# Designing a minibinder against 4-oxalocrotonate tautomerase

A strand edge offers backbone hydrogen bonds that almost any sequence could satisfy, so a binder must also match the greasy and charged side chains around it. That was the problem on 4-oxalocrotonate tautomerase from Lactobacillaceae, where the site combines a strand, a helix and polar loops.

Target sequence: MPLMRIDMLKGRSQAEIKQVLDISYHVMLKAFGAPDGDRYQVVTQHEPYEMPVLDTGLGIKRTDKVIIFNLVTRPRTTE

Starting binder, 76 residues: GLKMYVDDDGNLVVKLEPDDDVDIIISLYNENGELLVEVNLNKDKVPSRMISKDGPITVEVSRDPETGDLYATIRF

The predicted pose of the binder on its target:
Amino acid sequence: MPLMRIDMLKGRSQAEIKQVLDISYHVMLKAFGAPDGDRYQVVTQHEPYEMPVLDTGLGIKRTDKVIIFNLVTRPRTTE
Amino acid sequence: GLKMYVDDDGNLVVKLEPDDDVDIIISLYNENGELLVEVNLNKDKVPSRMISKDGPITVEVSRDPETGDLYATIRF
């Protein structure tokens, strides 16, 4: 699977964060056809001043519950 | 809650229900740091900003008119 970095604001419990990690892992494992255990995830919890998520011209008002998934693909062996 | 799954065609699907107060931003970068895809899902707005170049990765966003559920389907 690609490297997955997850950024969120502080406030979720460990159990909630684990659920985010586990769900996203299993989905990415299936989507990329990766073997079980090919898991590359980092979650970071932020203070509000560290993560100012503003309207980027989409007309969206962000909530304190925002989750950012950043994925970095690797070149696959060409066929 | 966070609803993610792979559909029968192998696409990544991200779902938000109308009463979810979660914003989801998914950014896919290549190894050179170029942004290939950006998906913004928010319960109050349908339009997602998609930054896609010609290539194998596509994104479709739809809303179910019956339930109001928002879907982003990402094909790699």

All structures and binding effects described here came from a predictive model, with none measured at the bench. Replacements always refer to the binder, and target residues are identified as such.

## The helix face and the paired strand

Round 1 tried Leu12Tyr, where leucine had rested on Val27 and Met28 of the target helix. The variant scored below the starting design, and the model could not place it reliably. A larger, hydroxyl-bearing ring may have fitted poorly against this nonpolar surface.

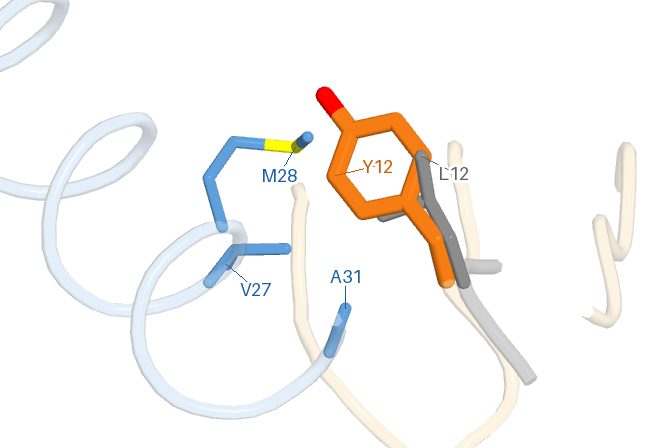
Leu12Tyr beside target Val27, Met28 and Ala31, with the old side chain gray, the new one orange and target residues blue. In every panel, a dashed line is a polar contact in that particular model; the text follows the consensus of the predictions, so the two can differ.

Round 2 combined Ile24Gln + Tyr29His + Phe76Tyr. Ile24 had touched target Ile67 and Phe69, Tyr29 had paired its backbone with target Leu71 and Thr73, and Phe76 had met target Phe32. Predicted binding was far weaker, with no dependable arrangement. Polar glutamine on a greasy patch was a plausible cause, though it was not tested alone.

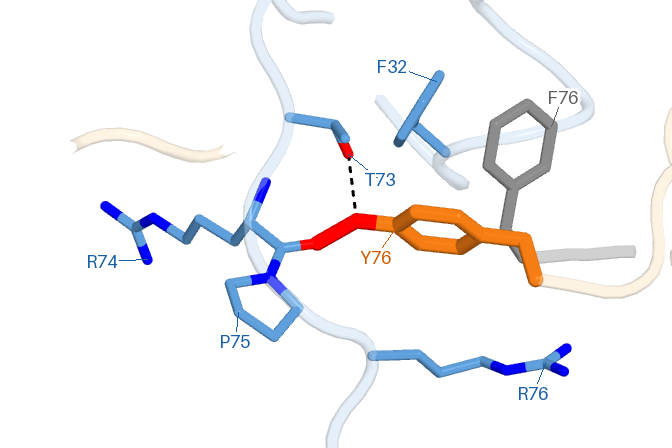
Phe76Tyr near target Phe32, Thr73 and Pro75.

Round 3 made Ser52Asp in a loop lacking stable target contact. The variant came out about level in the prediction and was not kept. Aspartate made no lasting contact either.

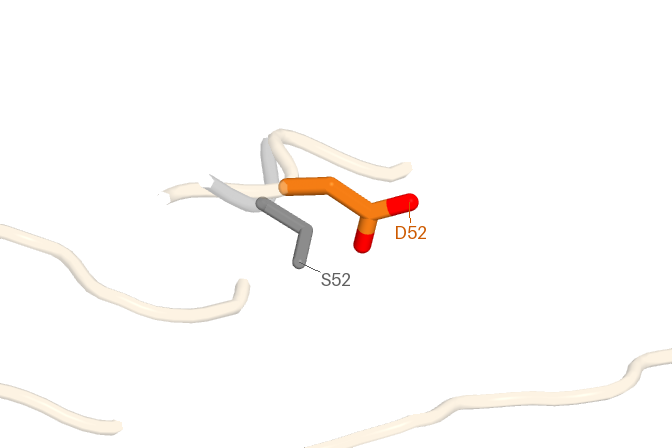
Ser52Asp, with no target residue near enough to draw.

In round 4, Leu2Phe + Ile26Val + Asn42Lys altered residues that had touched target Val20, touched target Phe69, and grazed target Ile60 and Lys61, respectively. The modelled interaction got weaker. Phe2 shifted to target Ile67, Val26 stayed on target Phe69, and Lys42 found no partner. Shrinking a packing residue or adding positive charge near a basic loop could each have contributed.

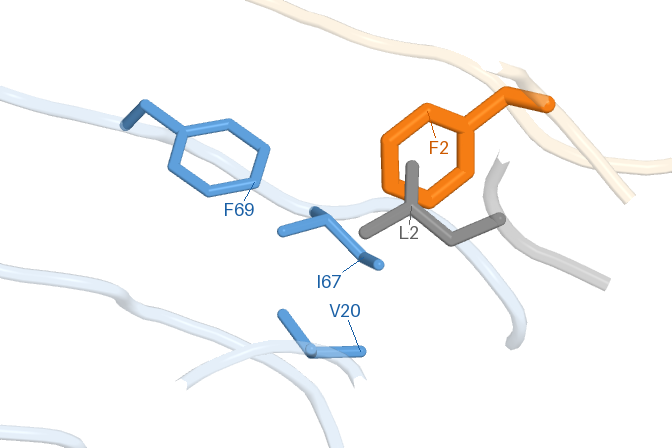
Leu2Phe with target Val20, Ile67 and Phe69.

## The Arg62 loop and both ends of the strand

Round 5 tested Asn40Tyr, whose asparagine had hydrogen-bonded to target Arg62. It underperformed in silico, leaving the starting design as the current lead. Tyrosine lay against that arginine without the bond, and contacts with target Ala31 and Pro75 disappeared, suggesting that the ring disturbed the wider fit.

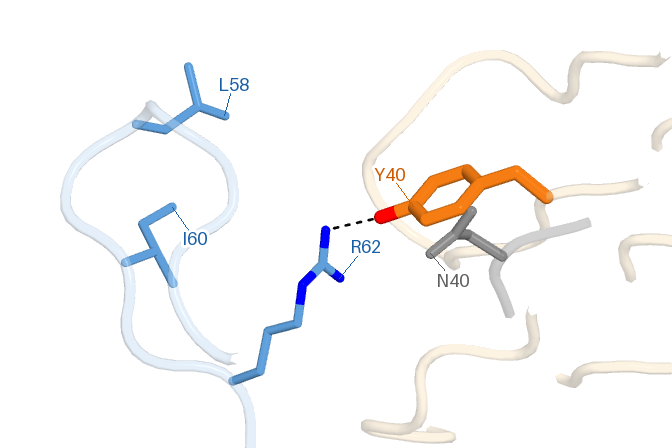
Asn40Tyr near target Leu58, Ile60 and Arg62.

Round 6 brought Val22Ile + Ser27Asn + Glu31Leu + Phe76His. On the target, Val22 had touched Lys65 and Ile67, Ser27 had paired with the Phe69 and Leu71 backbone, Glu31 had touched Pro75, and Phe76 had met Phe32. The combination came out ahead in the prediction and became the current lead.

Asn27 kept the pairing and added a hydrogen bond to target Asn70, while Leu31 spread across target Thr73, Arg74 and Pro75. Ile22 lay on target Ile67, and His76 bonded to the backbone of target Ala31. The added polar bonds and broader packing probably helped, but their shares could not be separated.

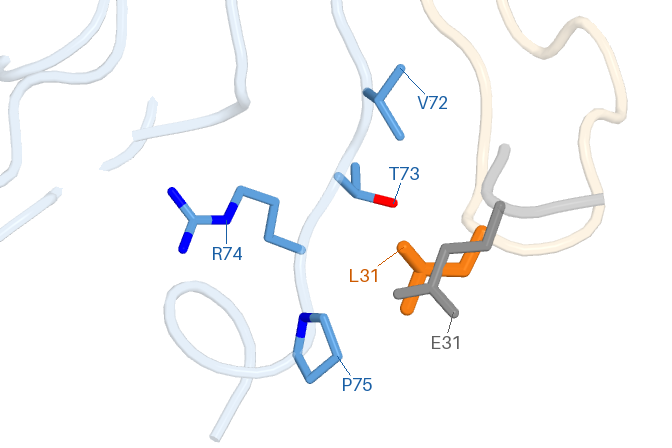
Glu31Leu alongside target Thr73, Arg74 and Pro75.

Round 7 tried Asn40His, the asparagine now having no persistent contact. Predicted binding was weaker than for the current lead. Histidine reached target Leu58 and Ile60 and hydrogen-bonded to target Arg62, but Leu2 lost target Ile23 and Leu31 lost target Pro75. The local gain may have cost packing elsewhere.

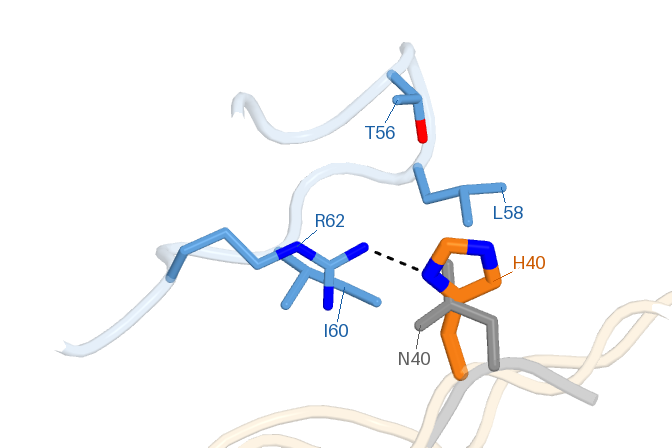
Asn40His with target Leu58, Ile60 and Arg62.

Round 8 combined Tyr5Leu + Ile24Tyr + Ile26Asp + Leu31Ala. Tyr5 had brushed target Val27, both isoleucines had pressed on target Phe69, and Leu31 had covered target Thr73 through Pro75. The variant scored far below the current lead and had no trustworthy placement. Burying aspartate against an aromatic ring would be costly, although the bulky tyrosine and shortened residue 31 were also suspects.

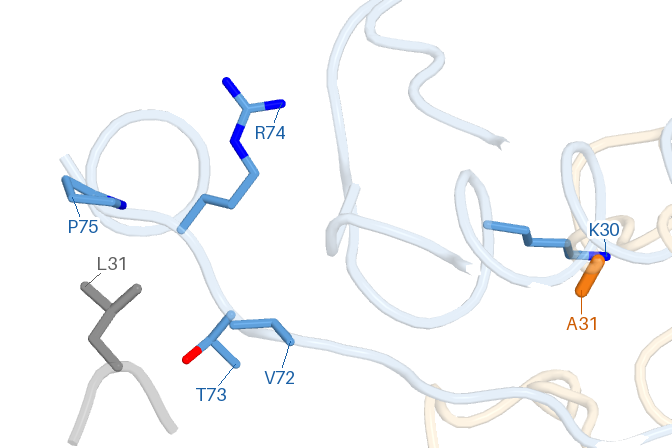
Leu31Ala, overlaid on the earlier design's pose, near target Thr73, Arg74 and Pro75.

Round 9 introduced Asp21Pro + Asp23Phe + Ile25Pro. Asp21 had bonded through its backbone to target Thr63. Asp23 and Ile25 had paired with the target strand at Ile67 and Phe69 while touching its Val66 and Ile68. The modelled interaction got much weaker, and the binder's position became uncertain. Proline lacks a backbone amide hydrogen, so Pro25 in particular probably interrupted the pairing.

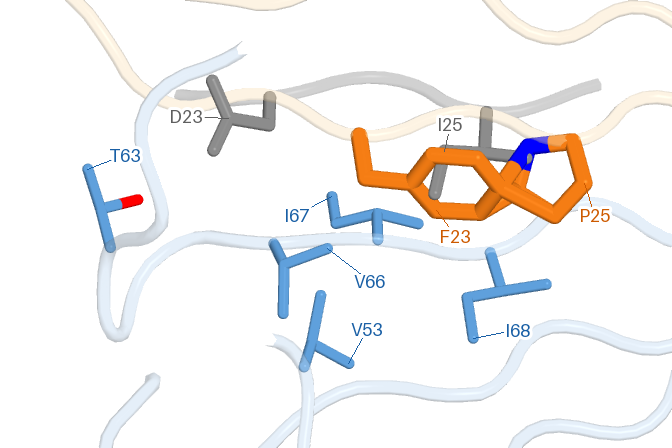
Asp23Phe + Ile25Pro opposite target Val66, Ile67 and Ile68.

## The helix face and the Leu58–Ile60 patch

Round 10 made Leu12Ile + Asn40His + Asn42Asp. Leu12 had touched target Val27 and Met28, while neither asparagine had a stable partner. This design outperformed the current lead in silico and replaced it. Ile12 additionally reached target Ala31, His40 hydrogen-bonded to target Arg62, and Asp42 formed a salt bridge with the same arginine. Since histidine alone had fallen behind, the gain apparently depended on one or both accompanying replacements.

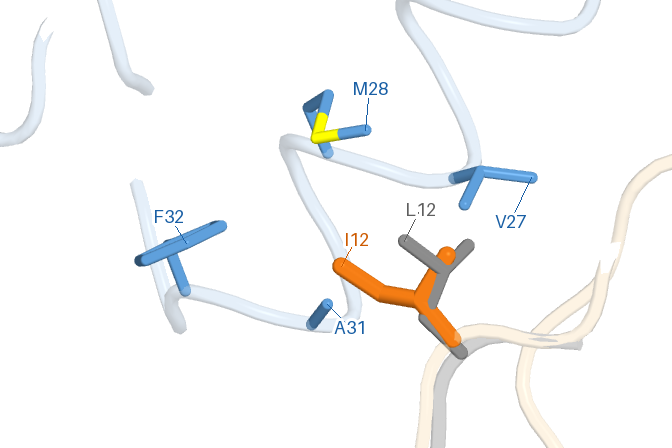
Leu12Ile against target Val27, Met28 and Ala31.

Round 11 tested Pro47Ala, at a strand position with no lasting target contact. Predicted binding was stronger, and the variant became the current lead. Alanine settled on target Leu58 and Ile60, while Asp23 gained a salt bridge to target Arg62 and some helix contacts shifted. Removing proline's constraint may have let this strand approach the nonpolar patch.

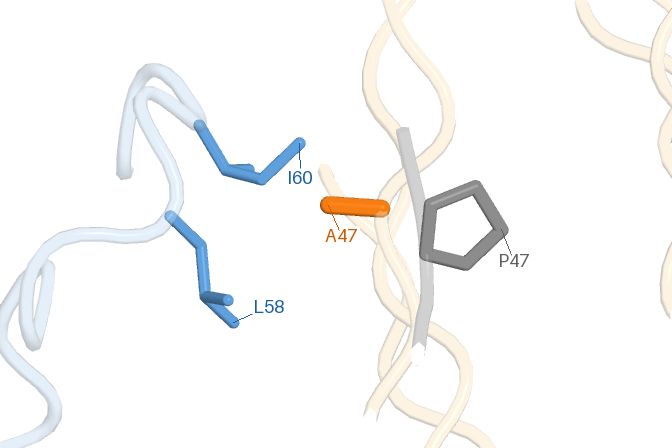
Pro47Ala beside target Leu58 and Ile60.

## The Phe69 surface and the periphery

Round 12 combined Asp7Asn + Ile24Val + Gly55Ser. Only Ile24 had steadily touched the target, at Ile67 and Phe69. The variant came out behind in the prediction. Val24 retained target Phe69 but lost target Ile67, and the other two remained unengaged. One missing methyl group may have loosened the packing.

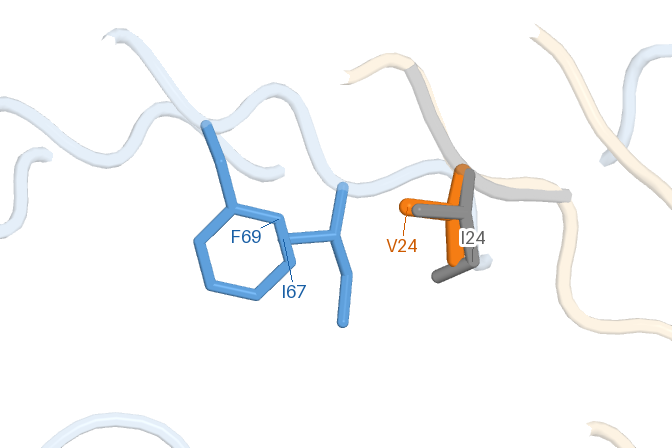
Ile24Val with target Ile67 and Phe69.

Round 13 tried Met4Gln + Leu36Asn + Arg49Asn + Arg75Leu. On the target, Met4 had touched Ile23 and Phe69, Leu36 had skimmed Thr73, Arg49 had bonded to Thr56 and leaned on Leu58, and Arg75 had sat near the like-charged Arg76. The design underperformed badly in silico, without a credible binding position. Losing methionine's nonpolar packing and arginine's reach may have outweighed any relief of repulsion.

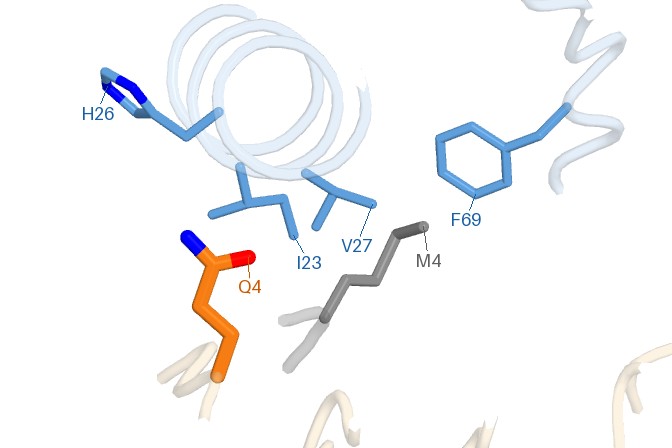
Met4Gln, overlaid on the earlier design's pose, near target Ile23, Val27 and Phe69.

Round 14 tested Asp7Asn alone, where aspartate had no regular partner. Predicted binding was essentially unchanged, and the current lead stayed. Asparagine also remained unengaged, which pointed toward Ile24Val or Gly55Ser as the source of the round 12 loss.

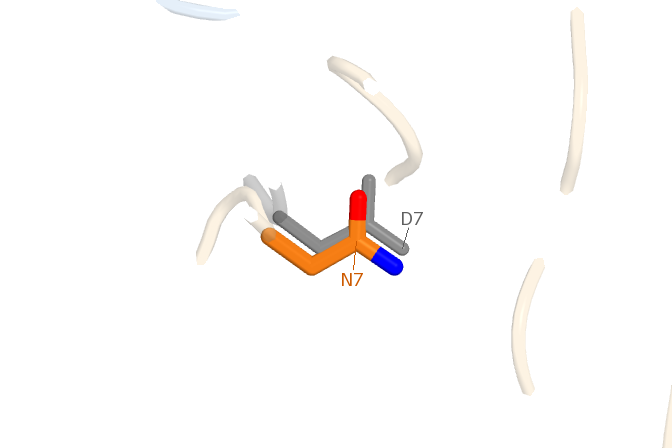
Asp7Asn, with no target residue within drawing range.

## The loops flanking the target strand

Round 15 made Ile22Thr + His40Tyr + Asp42Asn + Arg49Phe. Ile22 had touched target Lys65 and Ile67. The other three had covered target Leu58 and Ile60, bonding respectively to target Arg62, the Lys61 backbone and Thr56. The modelled interaction got far weaker. Thr22 gained a hydrogen bond to target Arg12, but Tyr40 and Phe49 disengaged, and Asn42 kept only its packing on target Ile60. Dismantling the loop's polar network was the likeliest explanation.

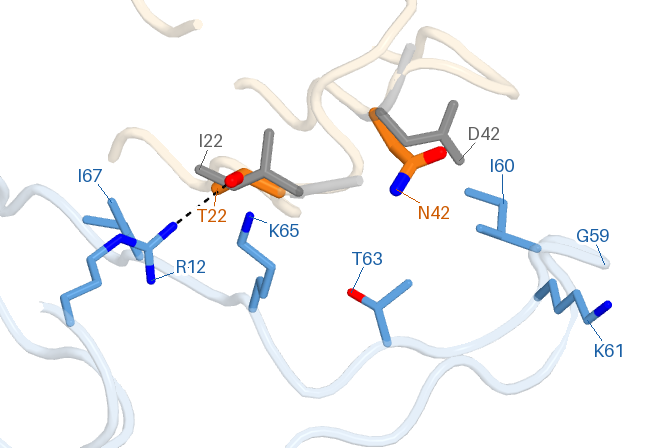
Ile22Thr + Asp42Asn near target Arg12, Ile60, Lys61, Lys65 and Ile67.

Round 16 tried Ser48His, at a position without sustained target contact. It scored about even with the current lead and was set aside. Histidine found no partner either.

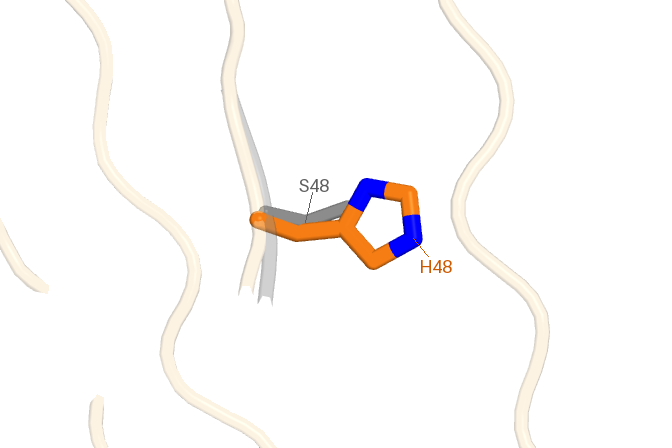
Ser48His, with no target residue close enough to show.

Round 17 combined Leu31Glu + His40Thr + Asp42Thr. Leu31 had lain on target Phe32 and Arg74, while His40 and Asp42 had held the target loop from Leu58 to Arg62. The variant came out behind in the prediction. Glu31 touched only target Pro75, Thr40 merely grazed target Arg62, and Thr42 lost contact. Grip had probably loosened at both ends of the interface.

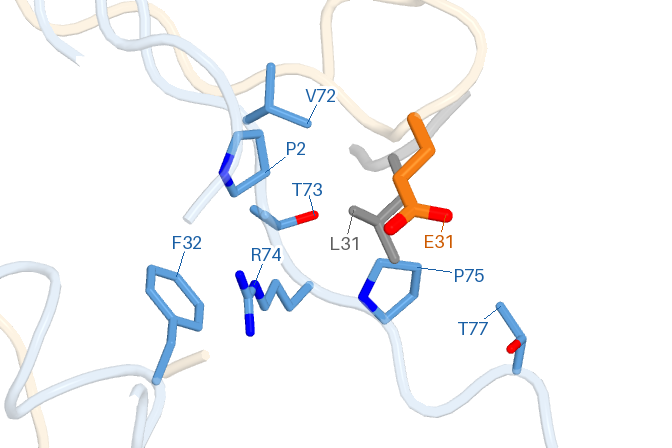
Leu31Glu near target Phe32, Arg74 and Pro75.

## What this target wants from a binder

The best design was the one from round 11, carrying Leu12Ile + Val22Ile + Ser27Asn + Glu31Leu + Asn40His + Asn42Asp + Pro47Ala + Phe76His. It scored far above the starting design, with a confidently predicted interface.

Final sequence: GLKMYVDDDGNIVVKLEPDDDIDIIINLYNLNGELLVEVHLDKDKVASRMISKDGPITVEVSRDPETGDLYATIRH

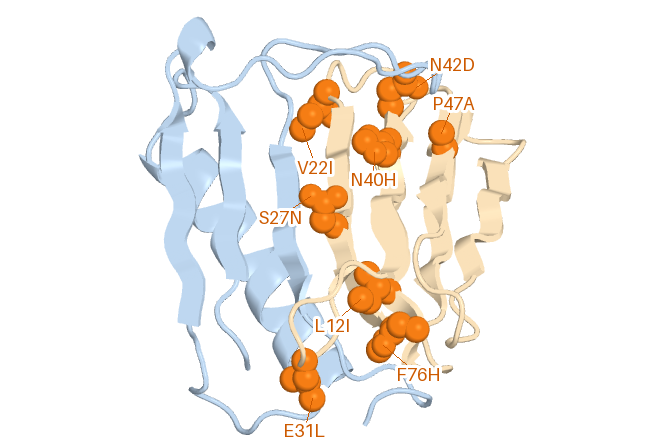
The final complex, with the target pale blue, the binder pale orange and side chains differing from the start as orange spheres.

The predictions favored an unbroken binder strand from residue 23 to 29, paired with target Ile67 through Thr73. Ile24 and Ile26 covered target Phe69, and Asn27 supplied a polar partner for target Asn70. Aliphatic side chains at binder positions 2, 4, 6 and 12 suited the target helix, as leucine at 31 suited target Phe32 and Arg74.

Along the target loop from Thr56 to Arg62, the predictions favored mixed chemistry: small, nonpolar Ala47, acidic Asp23, the hydrogen-bonding reach of Arg49, and His40 when accompanied by Ile12 and Asp42. They disfavored tyrosine at 12 or 40, and combinations that put proline in the paired strand or polar groups against target Phe69. The replacements tried alone at 7, 48 and 52 made little predicted difference.